Mutating a minibinder against a Nonomuraea DUF6197 family protein

The target was a DUF6197 family protein from Nonomuraea.

Target sequence: MITDTTDLTLTPAAAALAVADLIERQGLARDHYYDRDHPLPPRQAPLCLLGAIAAVCGYPPDAWAYDADARTPSWRLALDTADALIDWLALDHDEAYTESLGRWSDERDATTVAAELRDFATGVLSS

Starting binder sequence: SFYFIDPKELTSAIKKALDKEDFTEEQIKAILSMLEEAGIDEKELQKVRQKANKKIKEIADEEEAAAAQ

In silico complex, binder last:
Amino acid sequence: MITDTTDLTLTPAAAALAVADLIERQGLARDHYYDRDHPLPPRQAPLCLLGAIAAVCGYPPDAWAYDADARTPSWRLALDTADALIDWLALDHDEAYTESLGRWSDERDATTVAAELRDFATGVLSS
Amino acid sequence: SFYFIDPKELTSAIKKALDKEDFTEEQIKAILSMLEEAGIDEKELQKVRQKANKKIKEIADEEEAAAAQ
């Protein structure tokens, strides 16, 4: 659900917690932004990590593939969340998101990814 | 069209330039349009878009920070 009065104080830590819940609820897709064989619309299907980040921010899971509006605060939150996770996981910022964060999540199950997202959020909030 | 340039070499060079150069948002959009018109492989184009979006976000953040003062 997307709210028209999006809380602009939402942070990467809060987004990561929402993504962890979403992935646990819907499952983790691999090699695609969403499970293309699922009978429900993409945002309600199993999502990959990047797809789930987009969905939490109110975008189609495949928004990463398009020229999404980087000036919109909610899309900037998606980008900030991905960048913060790349930092947390010590991945390569010079790679595209799908080459770094996408590959990382494609190699793991939903439980592992969700746990790491929660560790990230706890670490940010404790620092 | 850049017939003589390997698409992967072209997109790699553009991705590196996006990290190092102070392109304006207008210049970044022009680069993306050029690659789309050149028929670059969609997976490679997607990667360049992701890098471009990151750069445009940084520009927007800088502008927003300046406006907040």

All structures and outcomes here came from computation rather than measurement.

The first mutant combined D19Q, E42D, K54E and A60L in the binder, and produced looser predicted binding than the starting design. Neither could be placed reliably on the target, so no contacts explained the difference. The start remained the baseline, the best design so far.

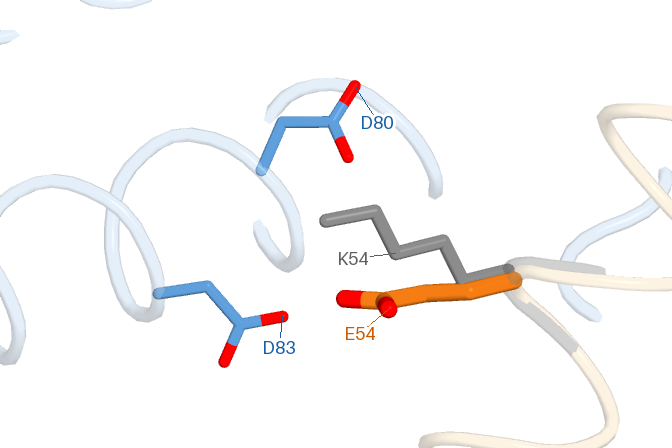
Binder K54E near target D80 and D83, with the old binder laid onto the new pose (old side chain gray, new orange, target residues blue). Dashes in these pictures mark polar contacts in a single prediction; only those that persist from model to model count as bonds in the text.

D19N, L32F, K51L and K57Q together made the binder inferior to the baseline in predicted binding. Again there was no dependable pose to interpret, and the set was dropped.

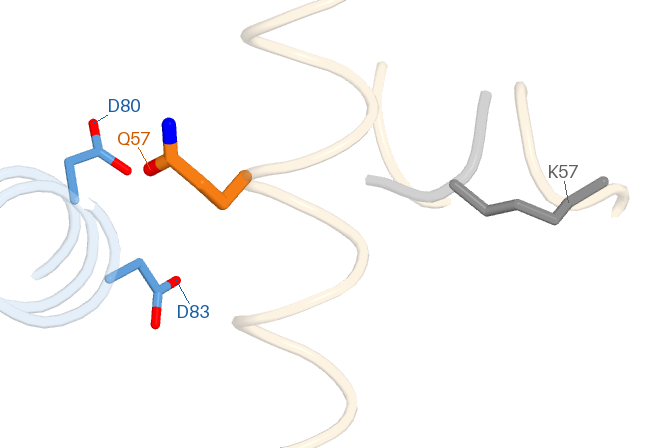
Binder K57Q near target D80 and D83, with the old binder laid onto the new pose.

Engineered into the baseline, A60Y loosened modelled binding. How this larger side chain on the binder's third helix met the target remained uncertain, and alanine stayed.

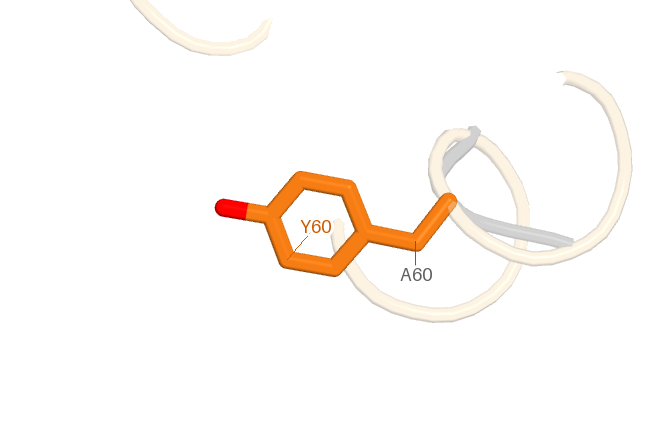
Binder A60Y, with the old binder laid onto the new pose and no target residue near enough to draw.

What D19N alone did to predicted binding was improve it greatly. The binder now had a well-defined pose, in which N19, on its first helix, lay against target D94 and hydrogen-bonded to that residue's backbone. Aspartate had probably been repelled by D94, whereas asparagine offered a neutral hydrogen-bond donor of similar size. The second mutant's other mutations had evidently masked this benefit. D19N was carried forward.

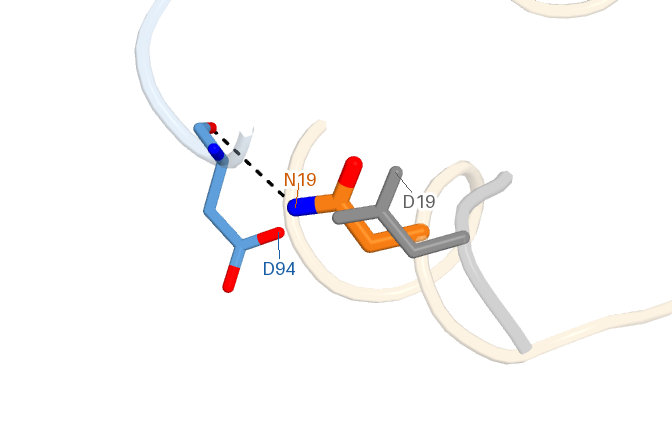
Binder D19N beside target D94.

In the presence of K15N, E25G, Q50H and K57Q, computed binding appeared greatly diminished, and the pose became uncertain. The baseline had salt bridges from K15 to target E99, from E25 to target R71, and from K57 to target D80 and D83. Its Q50 hydrogen-bonded to target Y33, Y97 and T98. Every mutation in this rejected set altered a contact residue, so none could be blamed alone.

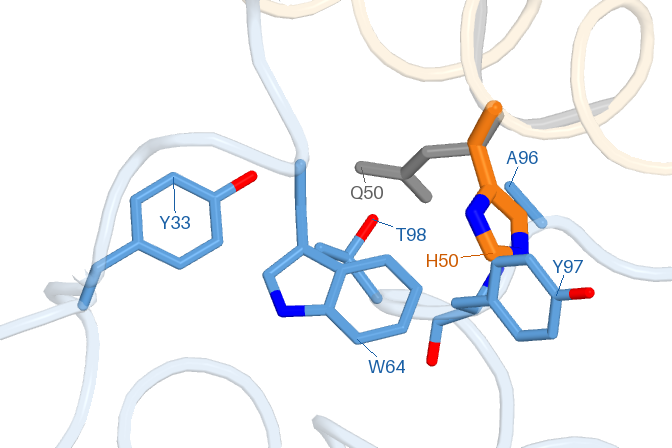
Binder Q50H laid onto the earlier pose, among target Y33, W64, A96, Y97 and T98.

Q46L, on the third helix, was predicted to be a strongly affinity-reducing change. Glutamine had hydrogen-bonded to target Y33 and rested against A65, while the mutant had no reliable placement. Leucine's forked, nonpolar end may have suited this partly polar site poorly, and it was not kept.

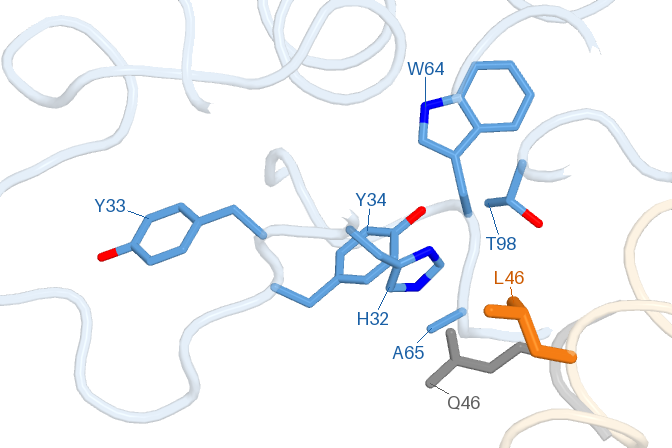
Binder Q46L among target H32, Y33, Y34, W64, A65 and T98.

E25Q, Q50I, K54Y and E64F produced far looser predicted binding than the baseline, with no settled pose. The baseline's E25, K54 and E64 had paired with target R71, D83 and R76, respectively. Removing those charges along with the hydrogen-bonding amide of binder Q50 probably cost more than added hydrophobic surface could repay. The baseline stood.

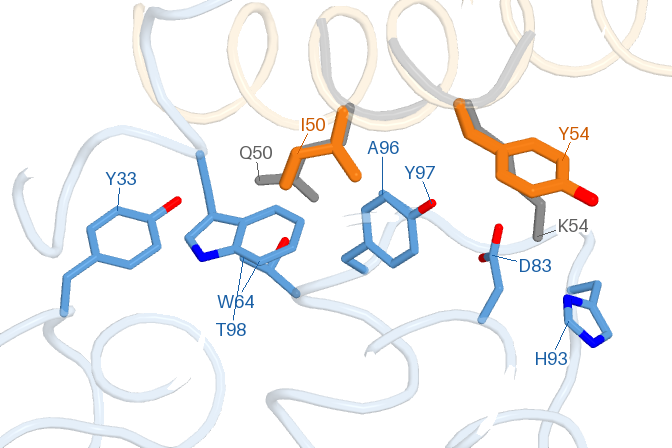
Binder Q50I and K54Y laid onto the earlier pose, near target Y33, D83, H93, Y97 and T98.

K51V, N53Q and K54R made the binder superior to the baseline in modelled binding. V51 gave up lysine's hydrogen bonds to the target backbone at H93 and D94 but still touched A96. Q53 retained contacts with target W75 and L79 and added hydrogen bonds to the backbone of Y66 and A68. R54 kept the salt bridge to target D83 and bonded to the backbone of E95 as well as H93. Longer reach at binder positions 53 and 54 plausibly helped, though no mutation was isolated. All three were carried forward.

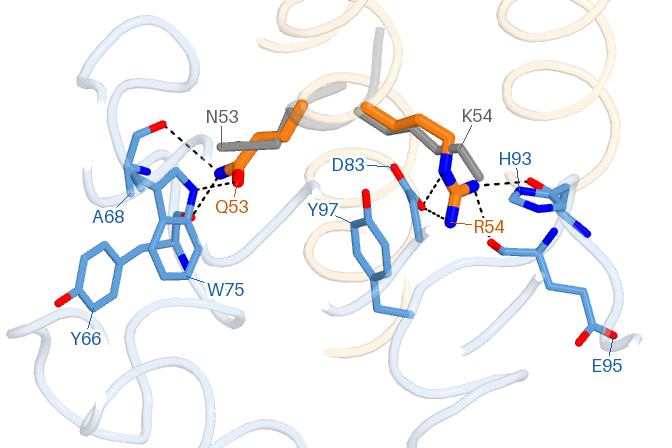
Binder N53Q and K54R with target Y66, A68, W75, D83, H93, E95 and Y97.

Introduced into this new baseline, D6S, Q46E, Q53N and R54K sharply loosened predicted binding and left the pose unresolved. Binder D6 had made no lasting contact. The other mutations shortened two side chains that reached the target backbone and put an acid at the position beside target A65. Either could have hurt, and the set was discarded.

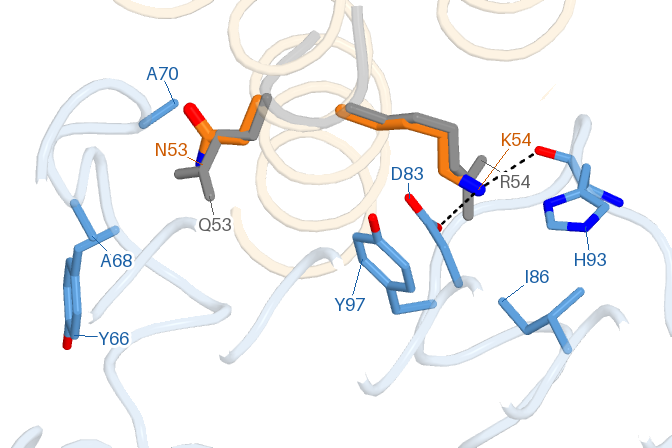
Binder R54K and Q53N with target Y66, A68, A70, D83, I86, H93 and Y97.

What K57W did to computed binding was reduce it severely. Lysine had lain along target L79 while its charged tip paired with D80 and D83. Tryptophan could offer hydrophobic contact but no positive charge, which, together with its bulk, may explain why no convincing pose remained. Lysine stayed.

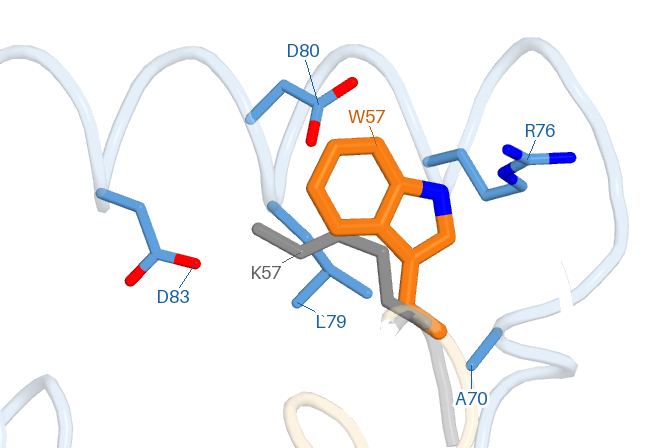
Binder K57W laid onto the earlier pose, near target A70, R76, L79, D80 and D83.

With E21Q, Q46E, Q53N and R54K present, predicted binding appeared much diminished. Binder position 21 had no persistent contact either way. N53 lost the contacts with target A68, W75 and L79, and K54 lost the bond to the backbone of target E95. E46 gained a hydrogen bond to target Y33, but also brought negative charge toward a largely acidic surface. One added bond did not rescue the set, which was dropped.

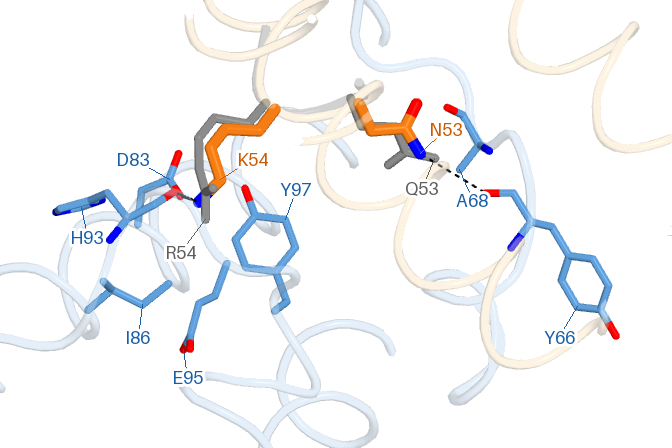
Binder R54K and Q53N with target Y66, A68, D83, I86, H93, E95 and Y97.

In the modelled complex, Q46T was an affinity-enhancing change. Both the baseline's glutamine and the new threonine simply rested against target A65, so the contacts did not explain the gain. Considering leucine and glutamate too, a small, neutral, polar side chain may have fitted most easily. Q46T joined the baseline.

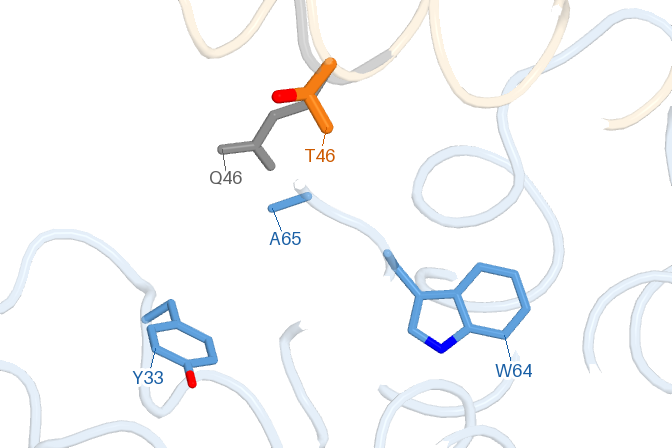
Binder Q46T beside target Y33, W64 and A65.

K47E, Q50W and Q53H produced far looser computed binding than the baseline. The binder adopted a different pose, with none of these positions in steady contact. K47 had formed a salt bridge with target E99, which glutamate would be expected to repel, and the two rings probably could not reproduce the glutamines' bonds to the target backbone. None was kept.

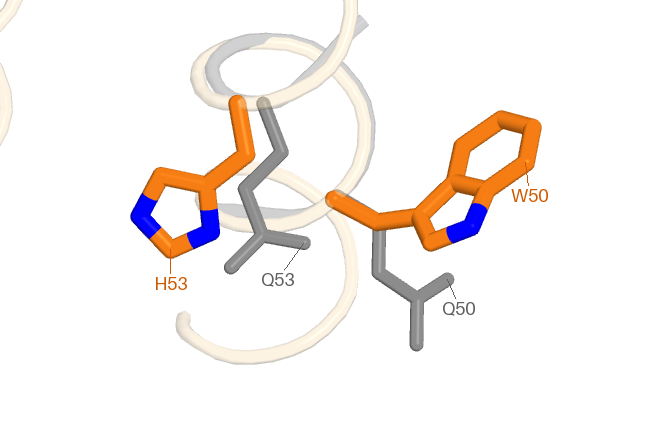
Binder Q50W and Q53H, with the old binder laid onto the new pose and no target residue near enough to draw.

K15N, Q53Y and I59W left the binder far inferior to the baseline in predicted binding, without a trustworthy pose. Binder I59 had only grazed target R71. Losing the salt bridge from K15 to target E99, or crowding tyrosine into glutamine's place by target W75, offered plausible but untested explanations. The baseline was unchanged.

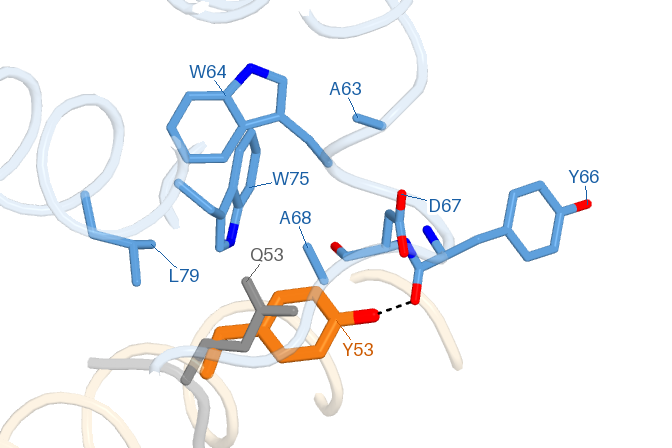
Binder Q53Y among target A63, W64, Y66, D67, A68, W75 and L79.

Built into the baseline, D6S, K8E, L32G and D61E tightened predicted binding. Binder positions 6, 8 and 32 made no consistent target contact before or after. E61 lost aspartate's salt bridge to target R76 and remained near the like-charged D80. The contacts therefore did not account for the improvement, but all four mutations were carried forward.

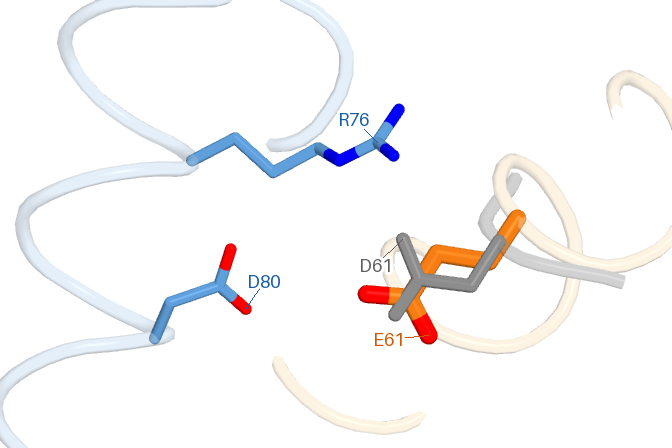
Binder D61E with target R76 and D80.

What N19K, K47V, Q50I and E64F did to modelled binding was reduce it drastically, leaving no credible pose. This rejected set replaced the asparagine beside target D94, removed the partners of target E99 and R76, and eliminated binder Q50's hydrogen-bonding group. Their separate costs were unknown.

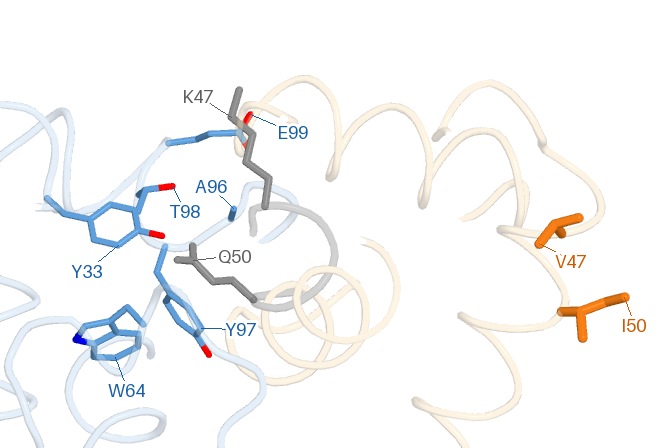
Binder Q50I and K47V laid onto the earlier pose, near target Y33, W64, A96, Y97, T98 and E99.

The best design overall carried D6S, K8E, D19N, L32G, Q46T, K51V, N53Q, K54R and D61E. It had a confidently modelled interface and was predicted to bind far better than the start.

Final binder sequence: SFYFISPEELTSAIKKALNKEDFTEEQIKAIGSMLEEAGIDEKELTKVRQVAQRKIKEIAEEEEAAAAQ

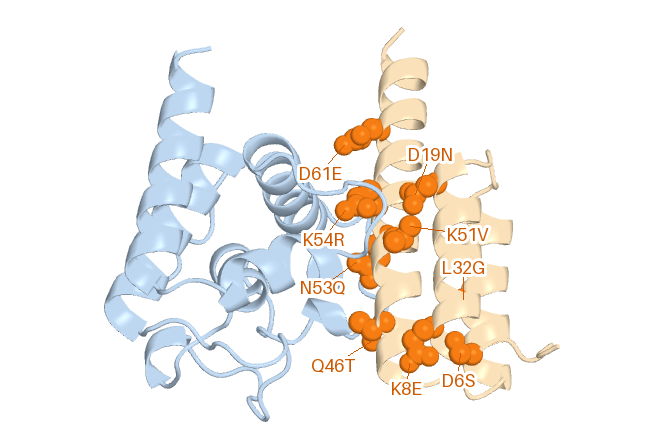
The final complex, with the target pale blue, the binder pale orange and side chains differing from the start as orange spheres.

The predictions favored a binder that presented its third helix to the target and matched the local charges. Binder K15 and K47 met target E99, while R54 and K57 served the acidic patch at target D80 and D83. Binder E25 and E63 paired with target R71, and E64 with target R76. Of these positions, only 57 was tested alone.

They also favored neutral amides able to bond to the target backbone: N19 at target D94, Q50 at target W64, Y97 and T98, and Q53 at target Y66. Compact side chains supplied packing, with T46 against target Y34 and A65, and V51 against target A96. The clearest things to avoid in the binder were aspartate at 19, leucine at 46 and tryptophan at 57. Combinations that replaced Q50 or Q53, or removed several salt bridges, also consistently weakened predicted binding.